The target is a bacterial YgiT-type zinc finger domain-containing protein.

Target sequence: MSNNKTKYDYGKCHVCGEQMEERQIKQDFWLKGSLVVIEGVPAGVCPQCGEKVVRAEVGRQLATLVGNVKRARKARTISVPVLRYAKEVA

Starting minibinder: SIRIYEFNISFDAYDKKGNPVHVDWDVIVFAEEDSAYYFFFVFDGGEARIRQVPASSVKFSRKSIRRKAKQEAQLVYAKNNGRVKYIN

Computed backbone of the complex, before any changes:
């Protein structure tokens, strides 16, 4: 009666045929002058090849968040080192 | 400047059994001028896939971005659903 209340079946991976597993992922977006990371995104992930898919409602929520990120207040930030290959190996 | 586009993308294809189908999918595109990437959210009705596309490969115009959105939708279909009748 209630055994599927919170579970979405992502089915099998179309690439390798393995059963997709629900995981919470970090989705990054490289924007001009910044890197935006959205954590805790529910997604189907292939354990074999890493293919990822989200439910349509999640995809629309992500698009909205990305479209509003420059107006977001109180977002936690992280520091990310940026290295230039040519300077590091010269 | 930042542009968000919603396109209804249509094309002819075949399903996994070879039956002809007409695909009608939504694509949302987040395109920021002078960024390294545009983001294409391809919706097949039940699920979505996020495509990160180098901005250098697409002019910052609605026409060029829509053309790329169709290409990305066709690639997703071909990978996951069946065979596209014509690929750009």
């Amino acid at each position: 009666m209630s055994n599927n209340k919170t579970k979405y079946d992502y089915g099998k991976c179309h690439v390798c045929g393995e059963q997709m597993e629900e995981r919470q992922i970090k989705q990054d977006f490289w924007l001009k002058g910044s890197l935006v990371v959205i954590e805790g995104v529910p997604a189907g992930v292939c354990p074999q090849c890493g293919e990822k898919v989200v439910r349509a409602e999640v995809g629309r929520q992500l698009a909205t968040l990305v479209g509003n990120v420059k107006r977001a207040r109180k977002a936690r930030t992280i520091s990310v080192p940026v290295l230039r290959y040519a300077k590091e190996v010269a | 400047s930042i542009r968000i586009y919603e396109f209804n993308i249509s094309f002819d294809a075949y399903d996994k059994k070879g039956n002809p189908v007409h695909v009608d999918w939504d694509v949302i595109v987040f395109a920021e001028e002078d960024s390294a990437y545009y983001f294409f959210f391809v919706f097949d009705g039940g699920e979505a896939r996020i495509r990160q596309v180098p901005a250098s490969s697409v002019k910052f115009s609605r026409k060029s971005i829509r053309r790329k959105a169709k290409q990305e939708a066709q690639l997703v279909y071909a990978k996951n659903n069946g065979r596209v009748k014509y690929i750009n």

Every structure and binding outcome here comes from a computed prediction of the interface, not from measurement.

## Mutant 1

What does E33→D + F39→E + F43→W + G46→Q do to the starting binder?

Prediction: a large loss of binding, with no reliable docked structure. In the starting design, binder strand residue F39 rests against target F29, and F43 covers target A56, G59 and R60. Adding charge at the first spot and bulk at the second may spoil that fit, though the two loop swaps could also contribute.

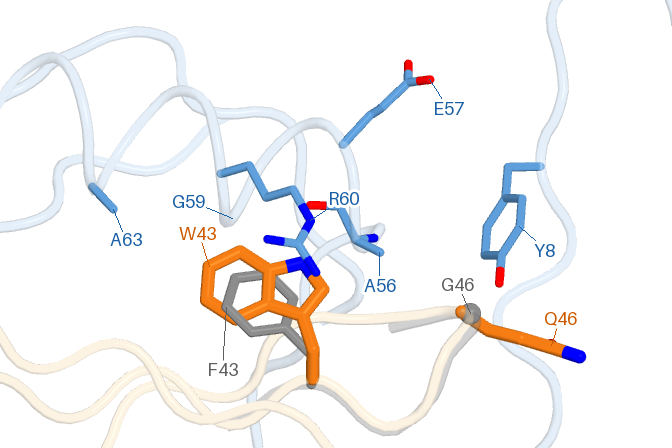
F43→W and G46→Q laid onto the earlier pose near target A56, G59 and R60, with old side chains gray, new ones orange and target residues blue. The close-ups each come from a single predicted structure, whose polar contacts are dashed; the text follows the consensus of the predictions, so the two can differ.

## Mutant 2

How does the binder fare with D34→E + F41→V + A48→M + R49→V?

Prediction: affinity decreases sharply, and the binder cannot be placed with confidence. Its original F41 meets target F29, L62 and A63, while A48 makes a backbone hydrogen bond with target V54. Valine may underfill the first site, or methionine may crowd the second.

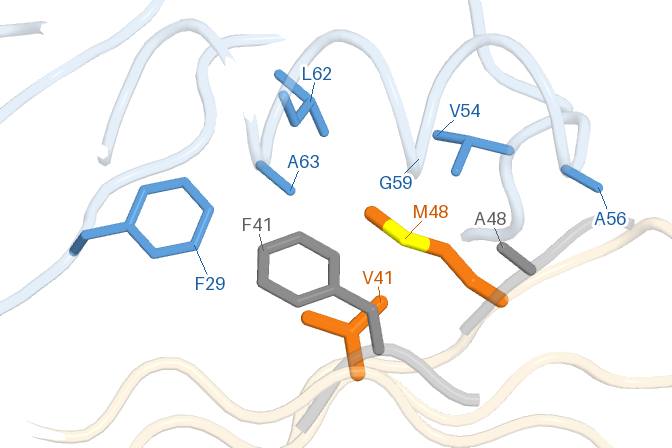
A48→M and F41→V beside target F29, V54, L62 and A63.

## Mutant 3

What about A48→L + K79→Y?

Prediction: much worse binding, with no dependable pose. Tyrosine cannot keep the salt bridge from binder helix residue K79 to target E51, and leucine adds bulk where the two backbones meet. Either could be responsible.

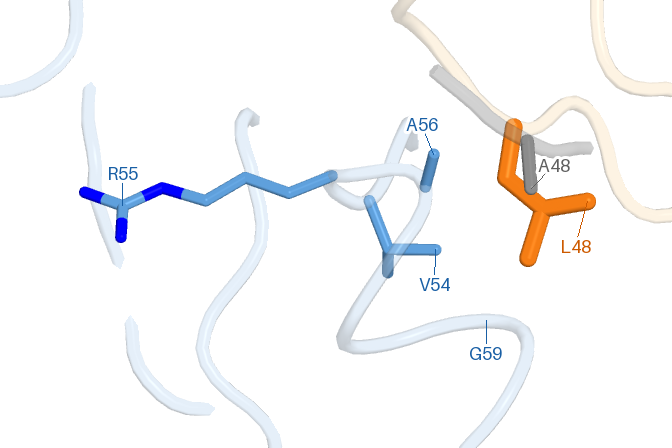
A48→L near target V54, R55 and A56.

## Mutant 4

Does I50→V change anything?

Prediction: a loss of binding, and the pose becomes uncertain. I50, on the binder's fourth strand, leans against target Q27. Valine is one carbon shorter and may not reach as well.

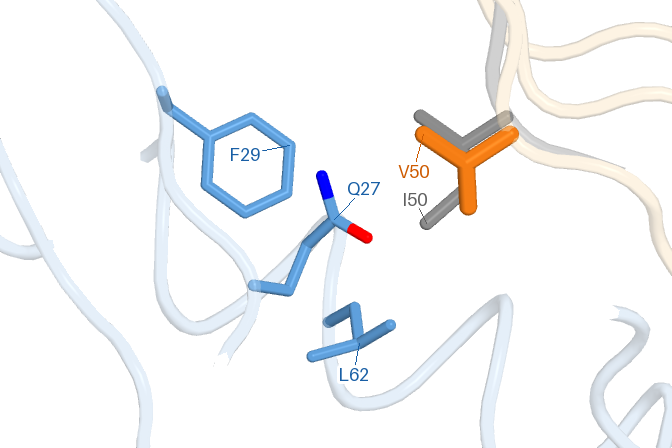
I50→V with target Q27, F29 and L62.

## Mutant 5

What follows from E32→Q + E47→D + K79→T + N80→T?

Prediction: affinity falls steeply, leaving no trustworthy complex. In the current lead, binder E32 hydrogen-bonds to the backbone of target K32, E47 bonds to target Y8, K79 pairs with target E51, and N80 touches target H14. Disturbing these scattered contacts together may add up to the loss.

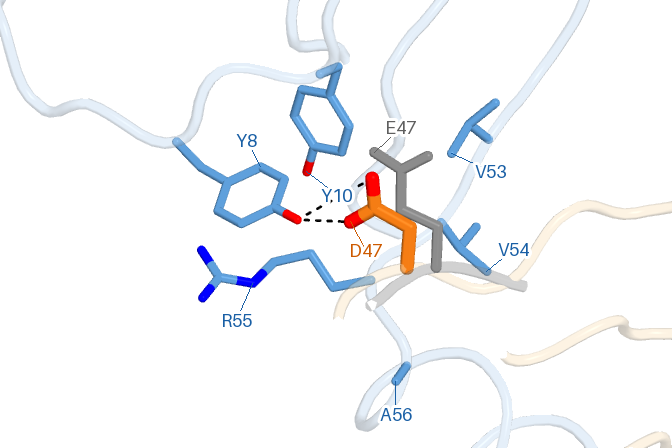
E47→D near target Y8, Y10 and V53.

## Mutant 6

What does A48→Q do alone?

Prediction: it greatly impairs binding, and no convincing pose emerges. Binder A48 sits on the fourth strand, bonded backbone to backbone with target V54. A long side chain probably has no room where the chains come this close.

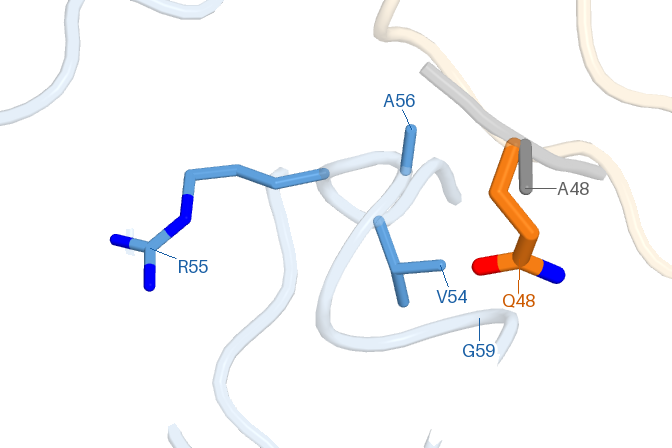
A48→Q laid onto the earlier pose, beside target V54, A56 and G59.

## Mutant 7

How does A48→W compare with the current lead?

Prediction: it binds far worse, with no settled placement. Tryptophan is much more hydrophobic than glutamine, so their shared result points to size as the likely obstacle to pairing with target V54.

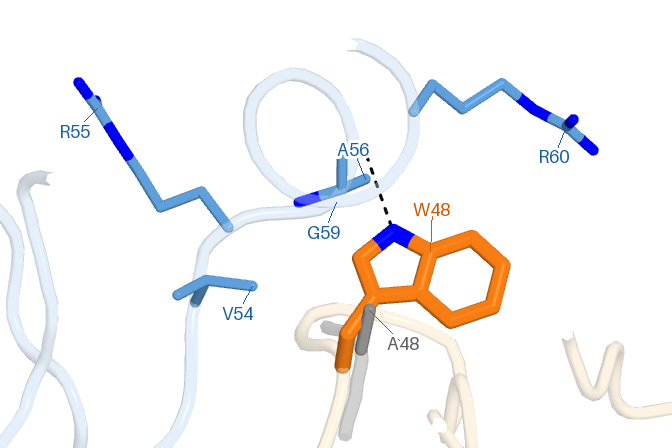
A48→W among target V54, A56, G59 and R60.

## Mutant 8

What happens with A48→G?

Prediction: another large loss of binding, again without a reliable pose. Crowding cannot explain this one. Alanine's methyl group may fill a small space against the target, or flexible glycine may loosen the binder strand.

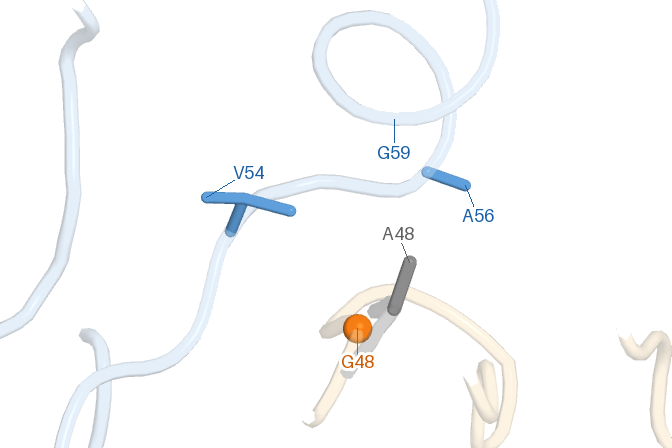
A48→G next to target V54, A56 and G59.

## Mutant 9

Where does F41→Y + F43→H leave the binder?

Prediction: affinity decreases greatly, and the docking is unresolved. The binder's two third-strand phenylalanines face a mostly nonpolar surface that includes target A56, L62 and A63. Both swaps keep a ring but add polar atoms, which may be costly to bury there.

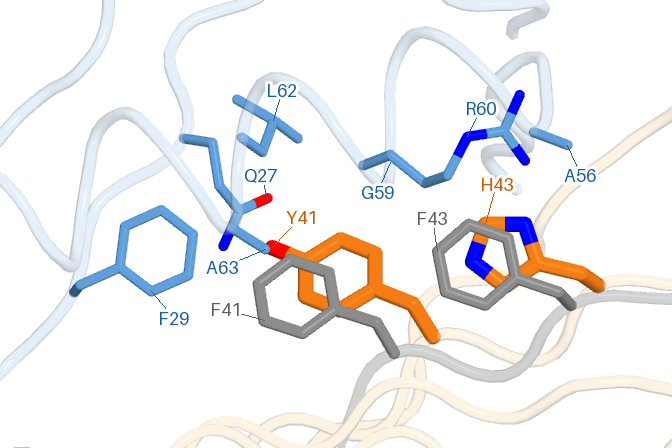
F41→Y and F43→H facing target F29, A56, L62 and A63.

## Mutant 10

What is the effect of F41→I?

Prediction: a large gain in binding, making this the current lead. Binder F41 touches target F29, L62 and A63, whereas I41 touches only A63. Meanwhile, binder F30 gains contact with target F29 and loses target G67.

The contacts alone do not explain so large a gain. Isoleucine suits strands, and a compact nonpolar side chain may let the surfaces settle together. The similar valine appears in mutant 2, but alongside a swap at the sensitive binder A48.

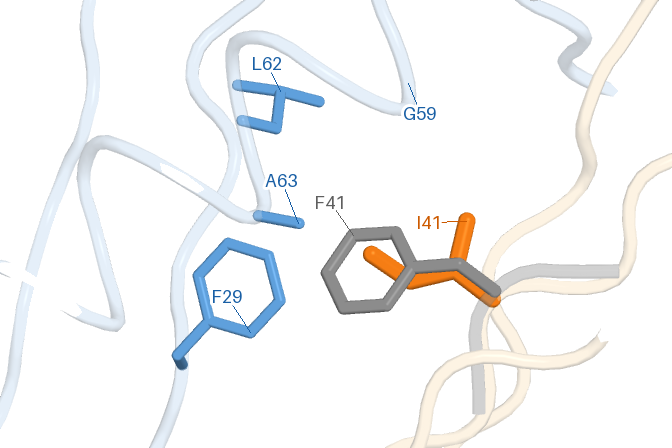
F41→I beside target F29, L62 and A63.

## Mutant 11

With I41 in place, what does I2→L + A36→P do?

Prediction: binding improves, and both loop swaps carry forward. Binder position 2 shifts from target L31 to V66. P36 meets target W30, where alanine had no steady contact, and binder S35 picks up target L31. Proline rings often sit well against tryptophan, but neither swap is tested alone.

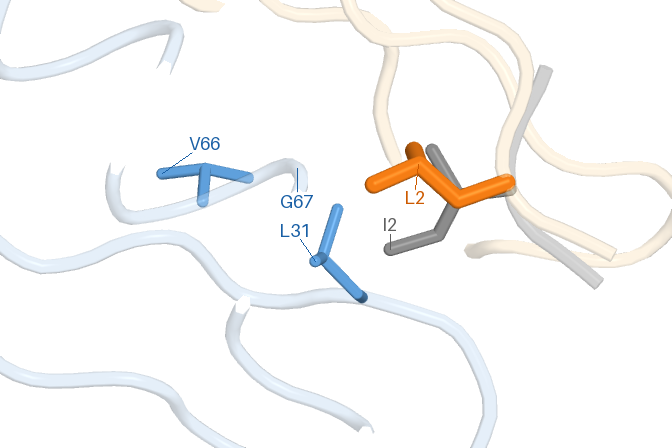
I2→L near target L31, V66 and G67.

## Mutant 12

How does F30→L + D34→G + F39→Y + N81→F fare?

Prediction: affinity increases, and this becomes the current lead. Binder L30 keeps the contacts with target F29, A63 and V66. Y39 stays against target F29 and trades packing with target W30 and L31 for a hydrogen bond to the W30 backbone. On the binder helix, F81 adds contact with target H14.

These additions seem to outweigh the costs: binder positions 34 and 35 largely let go of target K32, and binder I28 leaves target A63. No single swap can take the credit.

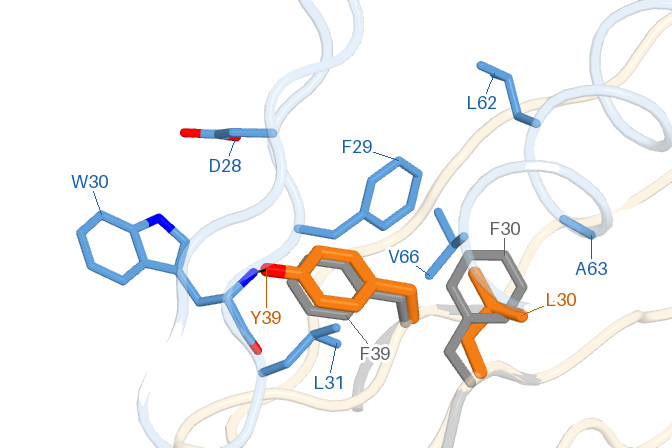
F30→L and F39→Y with target F29, W30, A63 and V66.

## Mutant 13

What comes of K16→I?

Prediction: binding is about the same, so the current lead stays. Binder loop residue K16 hydrogen-bonds to the backbone of target H14, while isoleucine makes no lasting contact. That bond apparently contributes little.

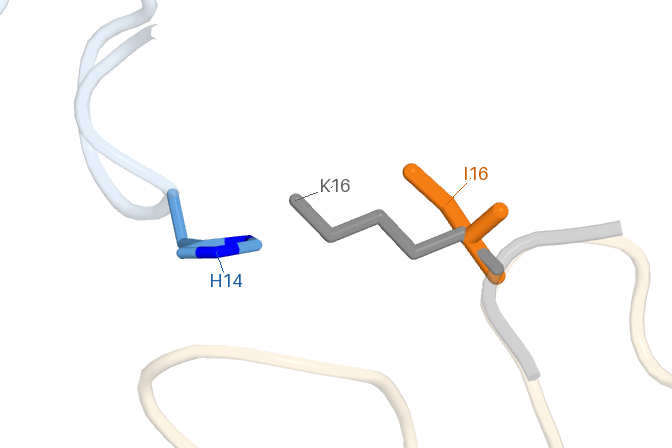
K16→I beside target H14.

## Mutant 14

What does E33→D do alone?

Prediction: affinity is essentially unchanged, and the swap is not kept. Either acidic residue in this binder loop only grazes target K32. This suggests that the other swaps drive the loss in mutant 1, although the surrounding design now differs.

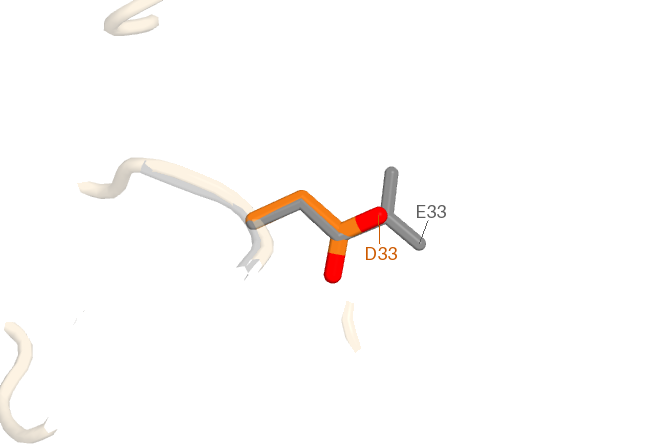
E33→D, with no target residue close enough to draw.

## Mutant 15

How does the binder respond to N80→Y?

Prediction: binding holds level, and N80 stays. Tyrosine keeps the binder helix against target H14, reaches target V15 and E51, and adds hydrogen bonds with H14 and E51. Binder K16 loses its bond to target H14. A richer set of contacts does not always raise predicted affinity.

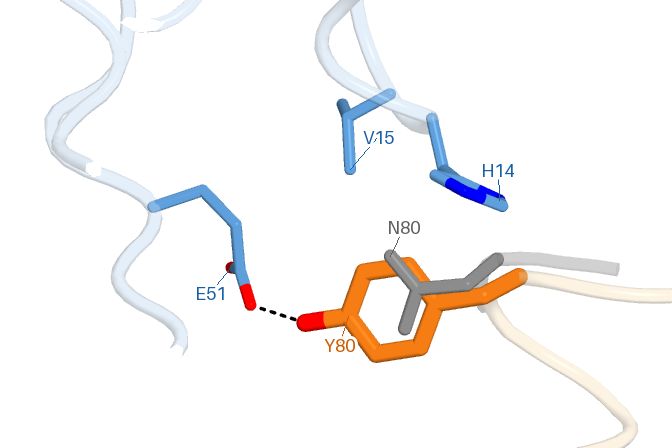
N80→Y with target H14, V15 and E51.

## Mutant 16

What happens with S35→W + E47→W + R49→Y + F81→Y?

Prediction: it binds worse than the current lead. Binder W35 gains target K32 and W47 gains target Y10, while Y49 and Y81 keep their predecessors' partners. However, position 47 loses its hydrogen bond to target Y8, binder E32 lets go of target K32, and binder L2 slips from target V66 to G67. The added rings may displace better interactions than they supply.

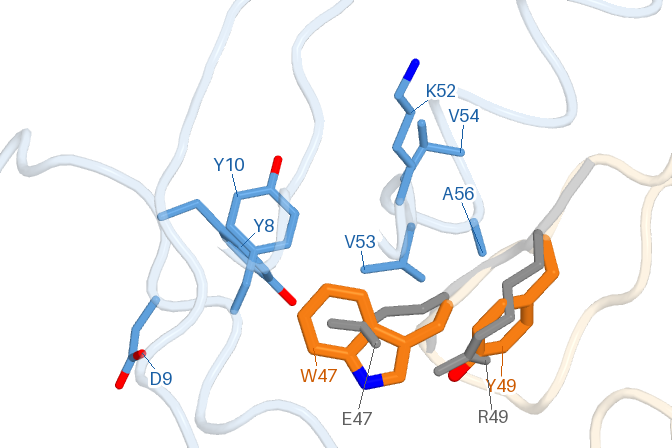
E47→W and R49→Y near target Y8, Y10 and V53.

## Mutant 17

What about E47→V?

Prediction: no appreciable change in binding, so E47 remains. Valine touches target V53 and V54 but gives up target Y8, and binder G46 loses its backbone bond to target A56. The new packing and valine's preference for strands may offset those losses.

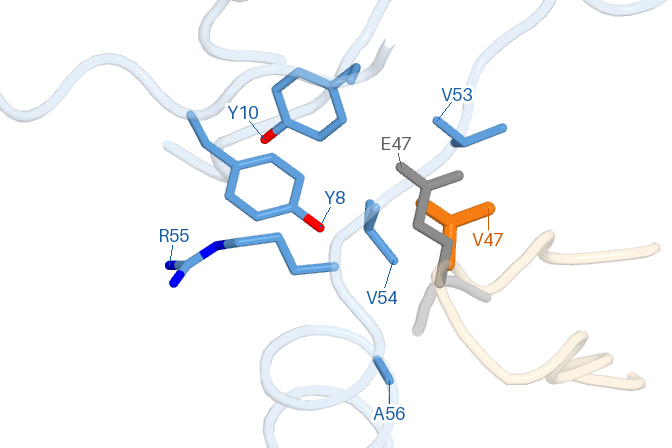
E47→V beside target Y8, V53, V54 and A56.

## Mutant 18

Where does E32→P + S35→N + E47→D + A48→I lead?

Prediction: binding is severely impaired, with no credible docked arrangement. Isoleucine may crowd the pairing with target V54, consistent with the other enlargements of binder A48. Proline could also reshape the binder loop beside target K32, so the cause is not isolated.

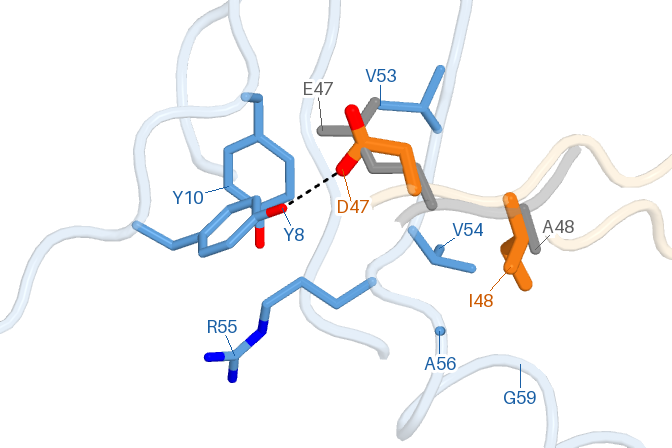
A48→I and E47→D near target Y8, V53, V54 and A56.

## Mutant 19

What is the effect of G45→W + N80→G?

Prediction: affinity stays roughly where it is, and the current lead stands. Binder loop residue G45 only brushes target A56, and tryptophan finds no steady partner there. G80 reduces the contact with target H14 to a light touch on H14 and V15. Neither binder position seems to bear much load.

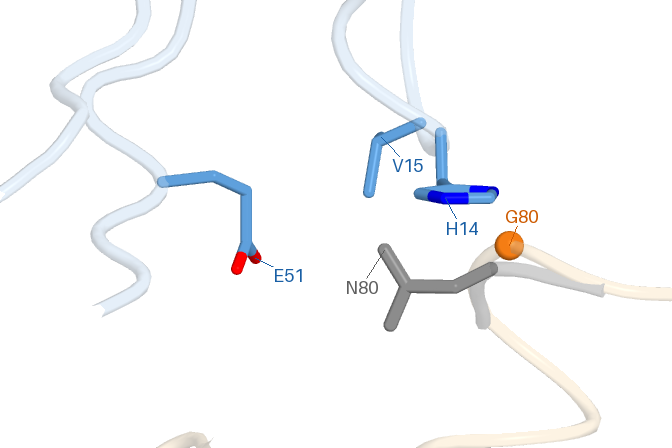
N80→G with target H14, V15 and E51.

## What the predictions favor

The best design is mutant 12, which is predicted to bind far better than the start. It carries I2→L + F30→L + D34→G + A36→P + F39→Y + F41→I + N81→F.

Final sequence: SLRIYEFNISFDAYDKKGNPVHVDWDVIVLAEEGSPYYYFIVFDGGEARIRQVPASSVKFSRKSIRRKAKQEAQLVYAKNFGRVKYIN

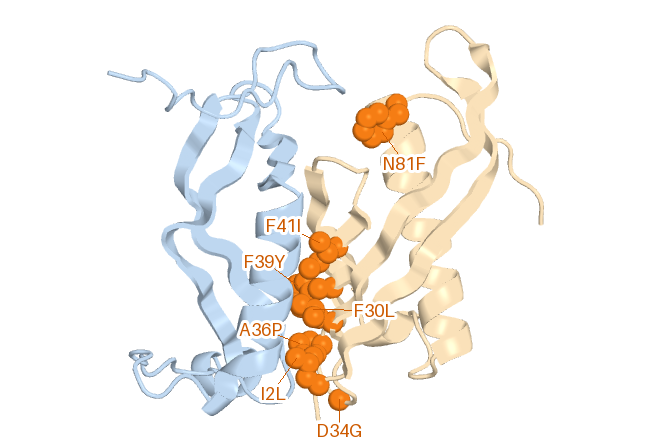
The whole final complex, with the target pale blue, the binder pale orange and side chains that differ from the start as orange spheres.

The predictions favor a binder that runs close along the target's backbone, with binder G46 and A48 hydrogen-bonded to target A56 and V54. Position 48 calls for alanine: every replacement tried, larger or smaller, comes with a large predicted loss.

Next to that pairing, they favor well-fitted nonpolar side chains. Binder L30 covers target F29, A63 and V66, F43 lies over target A56, G59 and R60, and I50 meets target Q27. Isoleucine beats phenylalanine at binder position 41, even though it has no steady target contact in the final model. Binder L2, P36, Y39 and F81 extend the interface across target V66, W30 and H14, though their support comes only from combined swaps.

The modelled interface also keeps salt bridges from binder E6 and D26 to target R60, and from binder K79 to target E51, none tested in isolation. Binder positions 16, 33, 45 and 80 tolerate the swaps that probe them most directly, and position 47 accepts valine. The predictions argue against replacing A48 or shortening I50 and, less directly, against putting charge or unpaired polar groups on the nonpolar face or adding large rings merely to make more contact.